The target was a phosphotransferase system HPr family protein from Lachnospiraceae.

Target sequence (residues named without a prefix): MEKQVVVGSSSGTYPKPISLLVQTASRFDSSIYLQKGSQTINVKSIVGVLGICLKSGDEITLYTSGRDEENALNRIEGFLSKM

Starting antibody Fv (heavy chain H: and light chain L:, each numbered sequentially): VH: EVQLVESGGGLVQPKGSLKLSCAASGFIFSQHTMNWVRQAPGKGLEWVARIWNKLFNYVTYYADSVKDRFTISRDDSQSMLYLQMNNLKTEDTAMYYCVRSVPSYWGQGTSVTVSS VL: DIQMTQSPASLSASVGETVTITCRASGNIHNNLAWFQQKQGKSPQLLVYNAKYLADGVPSRFSGSGSGTQYSLKINSLQPEDFGSYYCQHSTRSSTTFGGGTKLEIK

In silico complex, binder last:
């Protein structure tokens, strides 16, 4: 599945929210990817998420694929948009 | 600047074939899911086909109305999207749009007329 | 597959009026709904994505709302450039479905 997401106010500026995002994503069986500009990263990778530098107001694309792809998409979107 | 430019439309007889092309620029084409959408004269929008990006191994999907007759394909090295249309019917007469899924962008369309 | 029922099919309104167009999905689509404007002779243009977010350059008189199976596009204080056709869209991994469209005409 794919969906455009607007990042919330505290995302990417605090190390703690990034580690929690990775932990939340890692609970799902599905692959979870995030695209910002030319970069695509695995949301289950702390190195990847740190490197993309998420900021409030960023418009990104969220991708999920797997058995629980819809639940993963909804949960990670909720996490990114309401921080 | 994002651009999608369709070509290859025209007049074709029933049971004929036609290949549509879409030239993409202004974005990294291989990162995006691409679609064809059509609009019959005076009618609404009808999704035709989708091809996923490189990340999802270029998986394709089709509307039931065109399945087994149309083939969507892409060439990421040339930033091109294609629609091969076989066994054309009069009901395939429409404006055909090249569409990037997310963020959504639409080309200007190419006209296909299927008539005796 | 999710079906999209859009209403009304046509609508006449005067400049300055407020109008609302609705889309109903046959199942929960979790705000994965977009609104498009198509002016006569032009390709569709994105107005709203994810039910409520305005695309870049879209005037604030447009707003999207809804959840679950019921969604709305509201246009406050209609302007002459707002007349045309409007479509809702829902996409899954394997398909895209459009509403039947709403033709908005000047009265």
């Amino acid at each position: 599945m794919e969906k455009q997401v607007v990042v919330g106010s505290s995302s990417g500026t605090y190390p703690k929210p990034i580690s929690l995002l990775v932990q939340t994503a890692s609970r799902f069986d599905s692959s979870i990817y995030l695209q910002k500009g030319s970069q695509t990263i695995n949301v289950k990778s702390i190195v990847g998420v740190l490197g993309i530098c998420l900021k409030s107001g960023d418009e990104i694309t969220l991708y999920t694929s797997g058995r629980d792809e819809e639940n993963a998409l909804n949960r990670i979107e909720g996490f990114l948009s309401k921080m | 600047e994002v651009q999608l430019v369709e070509s290859g439309g025209g007049l074709v007889q029933p049971k004929g074939s036609l290949k549509l092309s879409c030239a993409a620029s202004g974005f990294i084409f291989s990162q995006h899911t691409m679609n064809w959408v059509r609009q019959a004269p005076g009618k609404g929008l009808e999704w035709v086909a989708r091809i996923w990006n490189k990340l999802f191994n270029y998986v394709t999907y089709y509307a039931d109305s065109v399945k087994d007759r149309f083939t969507i394909s892409r060439d990421d090295s040339q930033s091109m999207l294609y629609l091969q249309m076989n066994n054309l019917k009069t009901e395939d007469t429409a404006m055909y749009y090249c569409v990037r899924s997310v963020p959504s962008y639409w080309g200007q369309g190419t006209s296909v007329t299927v008539s005796s | 597959d999710i079906q999209m029922t859009q209403s009304p099919a046509s609508l006449s309104a005067s400049v300055g009026e407020t109008v609302t167009i609705t889309c109903r999905a046959s199942g929960n689509i979790h705000n994965n709904l977009a609104w498009f404007q198509q002016k006569q002779g032009k390709s569709p243009q994105l107005l709203v994505y994810n039910a409520k977010y305005l695309a870049d350059g879209v005037p604030s008189r447009f707003s999207g709302s809804g959840s679950g199976t019921q969604y709305s596009l509201k246009i406050n204080s209609l302007q002459p450039e707002d007349f045309g056709s409007y479509y809702c869209q829902h996409s899954t991994r394997s398909s895209t479905t459009f509403g039947g469209g709403t033709k908005l005409e000047i009265k």

All structures and binding outcomes here were predicted by a model, and none was measured in the lab.

## Variant 1: L:N50E

In CDR-L2, L:N50 rested against the target's K3 and hydrogen-bonded to the backbone of Q4. Changing it to glutamate was predicted to weaken binding severely. The model no longer placed the antibody with confidence. A glutamate near a lysine looks attractive, but its side chain cannot donate a hydrogen bond, which may be what the Q4 backbone needed.

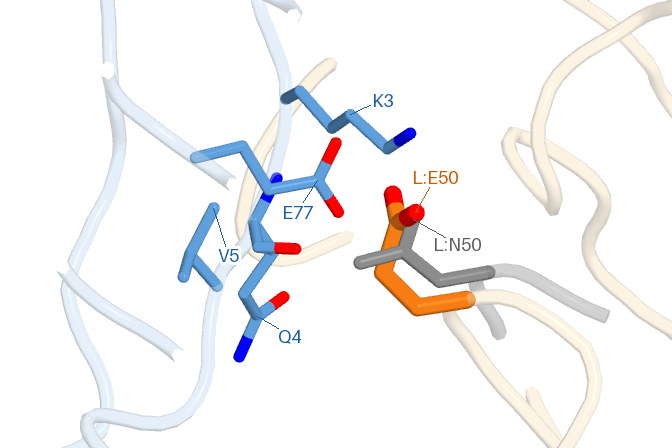
L:N50E near K3, Q4, V5 and E77, with the old side chain in gray, the new one in orange and target residues in blue. In every panel, a dashed line is a polar contact in that particular model; some don't hold up in repeat predictions, and the text doesn't count them.

## Variant 2: L:D56Y

This edit put tyrosine in place of L:D56, a CDR-L2 aspartate close to the equally negative E59. Predicted binding was essentially unchanged, and the edit was dropped. The tyrosine found no lasting partner on the target, and the repulsion it removed had probably been mild.

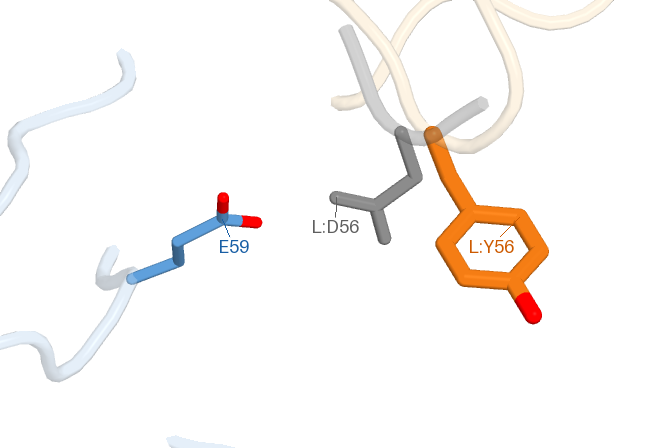
L:D56Y and the target's E59.

## Variant 3: L:Y49W

The framework residue L:Y49 lay against Q4 and V6 and hydrogen-bonded to E59. With tryptophan there, the variant was a better predicted binder and became the running best.

L:W49 kept Q4 and V6 and traded the hydrogen bond for packing against E59, while L:N32 gained contact with K3. The broader ring likely covered this patch of strand well enough to outweigh the lost bond.

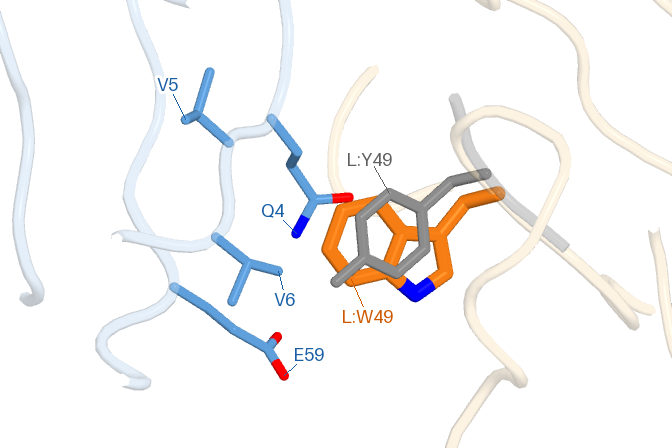
L:Y49W beside target residues Q4, V5, V6 and E59.

## Variant 4: H:S101H

Histidine replaced H:S101, a CDR-H3 serine that hydrogen-bonded to E2. The result was a large predicted loss. The histidine touched E2 without forming that bond, and H:L55 lost contact with Y63. The site seemed to suit a small hydroxyl, with little room for a ring.

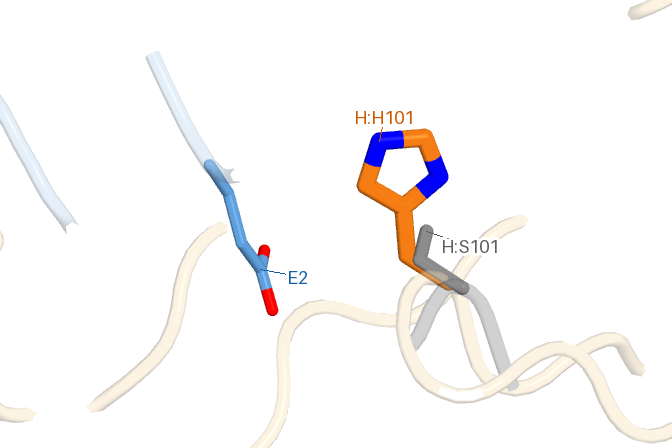
H:S101H next to the target's E2.

## Variant 5: L:N50G

Glycine removed the side chain of L:N50, the residue meeting K3 and the Q4 backbone. This was predicted to impair binding. The position no longer held any steady contact, and although H:V102 picked up T61, H:Q31 slipped from Q35 and H:L55 from Y63. The asparagine may have helped set the orientation of the whole antibody.

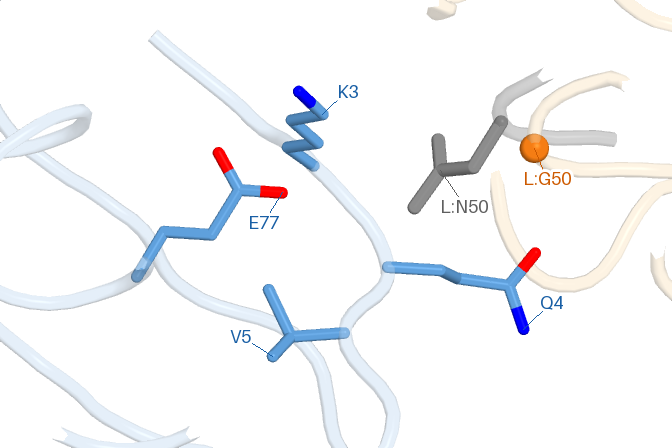
L:N50G with target residues K3, Q4, V5 and E77.

## Variant 6: H:T33Y/H:W52H

Both edits fell around E2: H:T33 in CDR-H1 hydrogen-bonded to it, and H:W52 in CDR-H2 covered M1, E2 and Y63. The variant was a much poorer predicted binder than the running best.

H:Y33 reached E2 and Y63 but made no hydrogen bond, H:H52 had no stable contact, and H:L55 lost Y63. The new tyrosine apparently could not stand in for both lost side chains, though the two effects could not be separated.

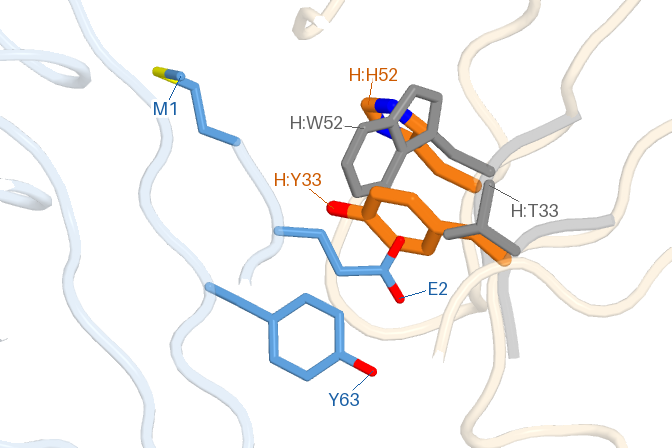
H:T33Y/H:W52H around target residues M1, E2 and Y63.

## Variant 7: H:N53S/L:W49D

H:N53 in CDR-H2 only grazed Y63, whereas L:W49 spanned Q4, V6 and E59. Swapping them for serine and aspartate brought a steep predicted loss, and no reliable pose emerged. Replacing a broad ring with a negative charge near E59 was the likelier cause, but neither edit was tested alone.

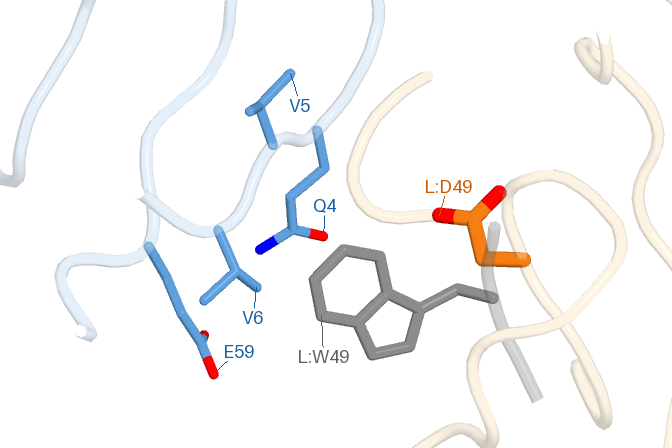
L:W49D with target residues Q4, V5, V6 and E59.

## Variant 8: H:P103L/L:W49F

Here leucine replaced H:P103, which sat against Q4 from CDR-H3, and phenylalanine replaced the tryptophan over Q4, V6 and E59. The pair was predicted to weaken binding greatly. The modelled complex was too uncertain to read contacts from. A looser loop, a smaller ring or both could have been responsible.

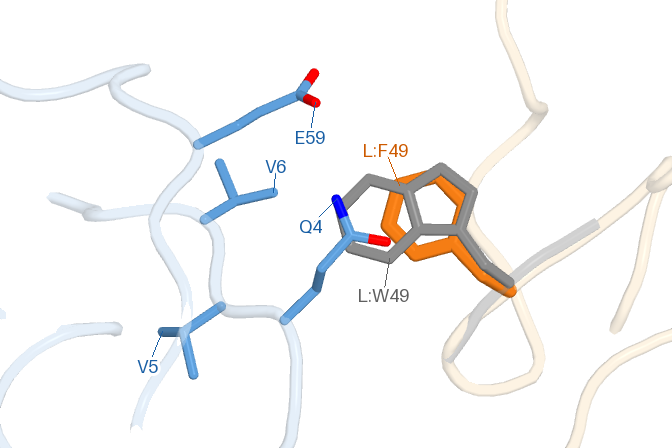
L:W49F laid onto the earlier design's pose, with target residues Q4, V5, V6 and E59.

## Variant 9: H:V102I/L:H30N

In CDR-H3, H:V102 contacted E2 and Q4. In CDR-L1, L:H30 touched N74 and hydrogen-bonded through its backbone to K3. Editing them to isoleucine and asparagine was predicted to improve binding, and both edits joined L:Y49W in the running best.

H:I102 spread across E2, K3, Q4 and T61. L:N30 kept the backbone bond but let go of N74, and L:N32 eased away from K3. Isoleucine's extra carbon plausibly filled space over the strands, although the gain could be assigned only to the pair.

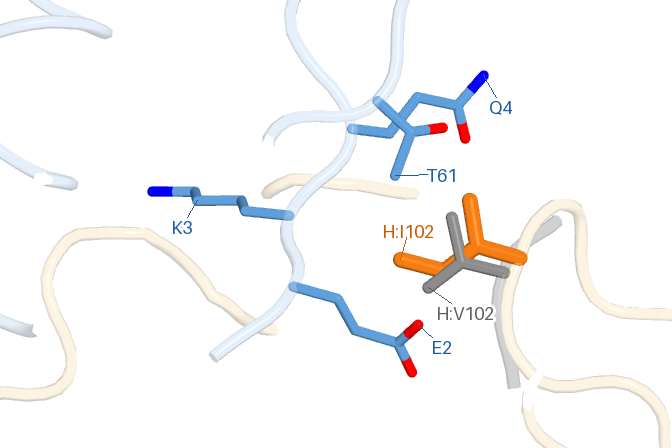
H:V102I among target residues E2, K3, Q4 and T61.

## Variant 10: L:N50L

L:N50, still hydrogen-bonded to the Q4 backbone, was exchanged for the similarly sized leucine. That made a poorer predicted binder. Leucine merely brushed K3, Q4, V5, V6 and E77, suggesting that matching the amide's size could not replace its hydrogen bond.

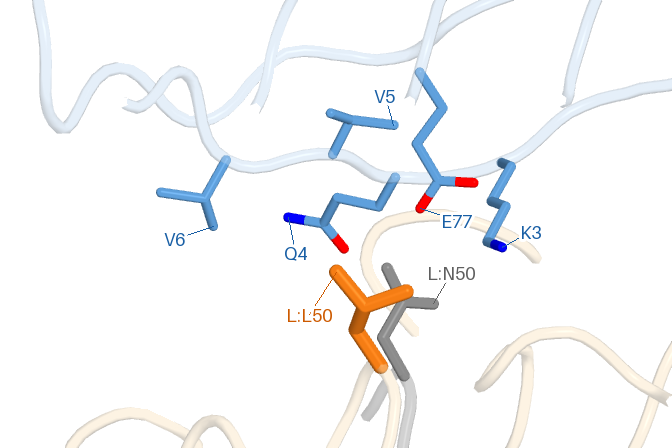
L:N50L with target residues K3, Q4, V5, V6 and E77.

## Variant 11: H:P103M

Methionine took the place of H:P103, which by now made only glancing contact with Q4. Predicted binding fell sharply, and the model could not settle on a pose. So light a contact hardly explained the loss. Proline restricts the backbone, and it may have held the neighboring H:S101 and H:I102 in position.

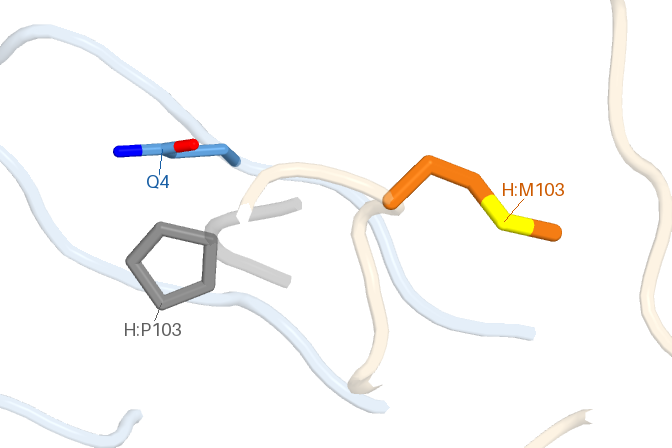
H:P103M laid onto the earlier design's pose, beside the target's Q4.

## Variant 12: L:N32D

This edit put a negative charge at L:N32, a CDR-L1 residue just within reach of K3. It made no real difference to predicted binding and was not kept. The aspartate did settle against K3, but any attraction may have been offset by the cost of taking a charge out of water.

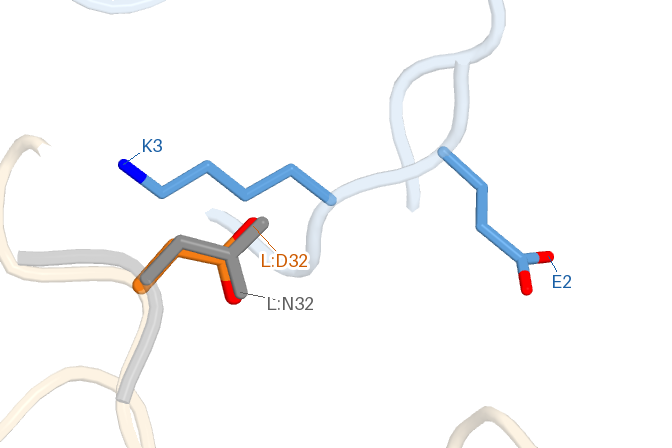
L:N32D near target residues E2 and K3.

## Variant 13: H:F56M

The ring of H:F56 in CDR-H2 lay along Y63, T64 and S65. Methionine there gave a predicted gain and was carried into the running best.

H:M56 retained Y63 and S65 but gave up T64, so the contacts alone did not explain the improvement. A flexible hydrophobic chain may simply have fitted this surface more comfortably than a rigid ring.

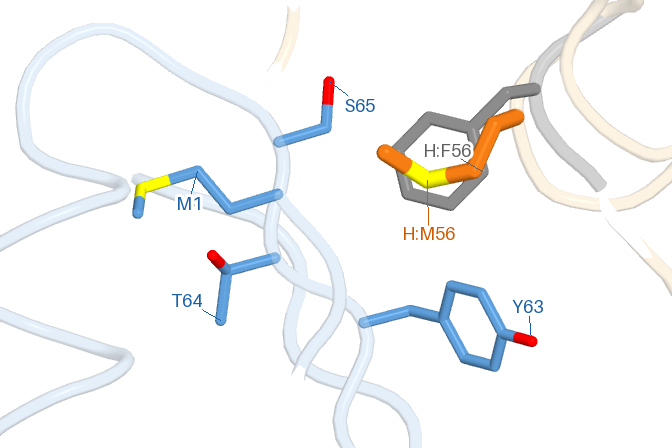
H:F56M with target residues M1, Y63, T64 and S65.

## Variant 14: H:T33M/L:R93M

Methionines replaced H:T33, a hydrogen-bond partner of E2, and L:R93 in CDR-L3, which formed a salt bridge with E69. The variant was a far poorer predicted binder, with no trustworthy placement on the target. Each edit took a polar partner from a target glutamate, so either or both could have caused the loss.

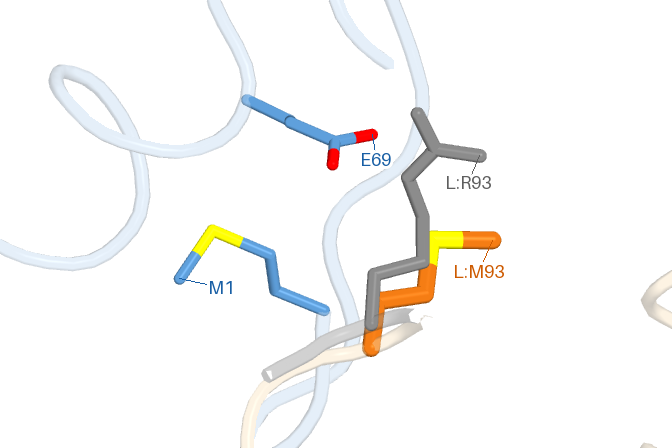
L:R93M laid onto the earlier design's pose, with target residues M1 and E69.

## Variant 15: H:P103H

H:P103, lightly touching Q4, was changed to histidine. The edit was predicted to weaken binding. Histidine made a new hydrogen bond to Q4, but H:S101 lost its bond to E2 and H:I102 lost K3. That trade fitted the idea that proline mattered by shaping the loop for its neighbors.

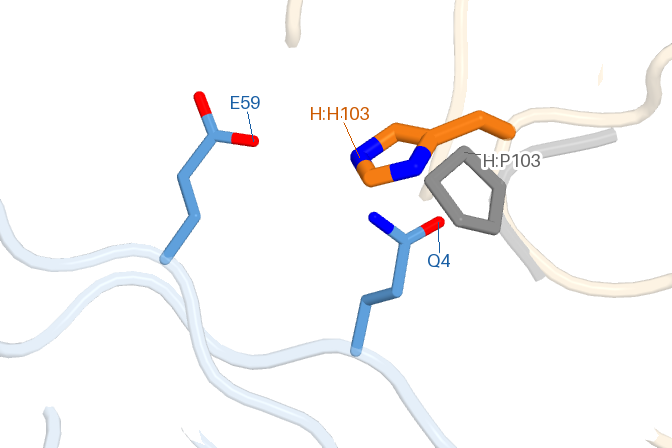
H:P103H near target residues Q4 and E59.

## Variant 16: L:N50I

Isoleucine was substituted for L:N50, the hydrogen-bond partner of the Q4 backbone. A large predicted loss followed. The new side chain pressed against Q4 but could not bond to it, and its branching close to the backbone may also have fitted awkwardly.

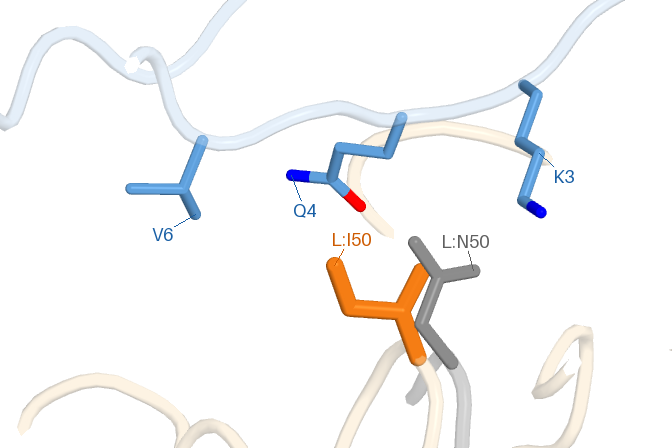
L:N50I beside target residues K3, Q4 and V6.

## Variant 17: L:N50L/L:R93Y

These edits altered L:N50, bonded to the Q4 backbone, and L:R93, paired with E69. Together they were predicted to impair binding heavily.

Leucine skimmed K3, Q4 and V6, while tyrosine leaned on M1 and left E69. L:N32 gained K3, but H:Q31 lost Q35 and the bond from H:S101 to E2 disappeared. L:N50L alone had cost less, which suggested that the salt bridge mattered, although that test used an earlier running best.

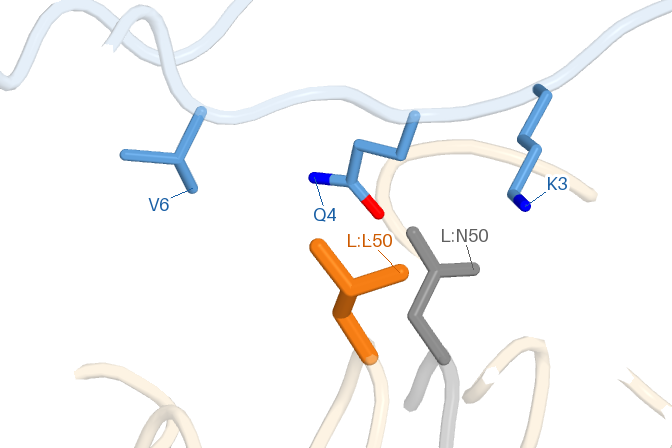
L:N50L with target residues K3, Q4 and V6.

## Variant 18: H:L55E

In CDR-H2, H:L55 nestled against the target tyrosines Y33 and Y63. Glutamate in its place made a much poorer predicted binder. It kept Y33 but exchanged Y63 for T40, and added packing of H:T33 on E2 and H:M56 on T64 did not compensate. The aromatic patch probably favored a hydrophobic partner over a charged one.

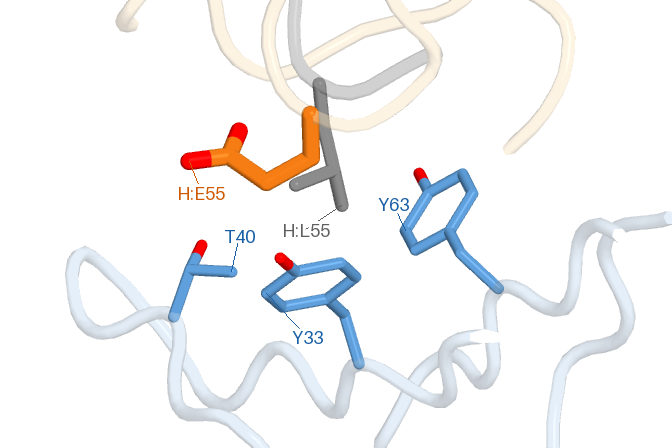
H:L55E among target residues Y33, T40 and Y63.

## The final design and what the target wants

The best design overall was variant 13, carrying H:F56M/H:V102I/L:H30N/L:Y49W. It was a far better predicted binder than the start, with a confidently modelled interface.

Final sequence: VH: EVQLVESGGGLVQPKGSLKLSCAASGFIFSQHTMNWVRQAPGKGLEWVARIWNKLMNYVTYYADSVKDRFTISRDDSQSMLYLQMNNLKTEDTAMYYCVRSIPSYWGQGTSVTVSS VL: DIQMTQSPASLSASVGETVTITCRASGNINNNLAWFQQKQGKSPQLLVWNAKYLADGVPSRFSGSGSGTQYSLKINSLQPEDFGSYYCQHSTRSSTTFGGGTKLEIK

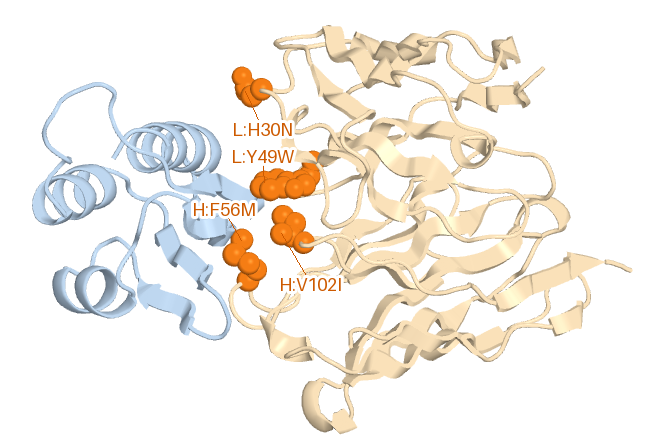
The whole final complex, with the target in pale blue, the binder in pale orange and side chains that differ from the start as orange spheres.

The predictions favored a binder that kept precise polar contacts along the target's first strand. That meant small hydroxyl side chains at H:33 and H:101 for E2, and asparagine at L:50 for the Q4 backbone, where every replacement fared worse. Arginine at L:93 supplied a salt bridge to E69 on a helix. The evidence for H:33 and L:93 came only from paired edits, as did that for tryptophan at H:52 over M1, E2 and Y63.

Around those anchors, the predictions favored well-fitted hydrophobic packing: tryptophan at L:49 over Q4, V6 and E59, leucine at H:55 against Y33 and Y63, and methionine at H:56 along Y63 and S65. Isoleucine at H:102 was favored in combination with asparagine at L:30. H:I28 and H:Q31 at S38, and L:Y53 at V6, also belonged to the interface but were never varied.

The changes to avoid, by these predictions, were bulky side chains in place of the hydroxyls facing E2, a negative charge against the target's tyrosines, and replacement of H:P103, which appeared to matter far more than its slight contact implied. Adjusting charge at the loosely engaged L:32 and L:56 offered no predicted benefit.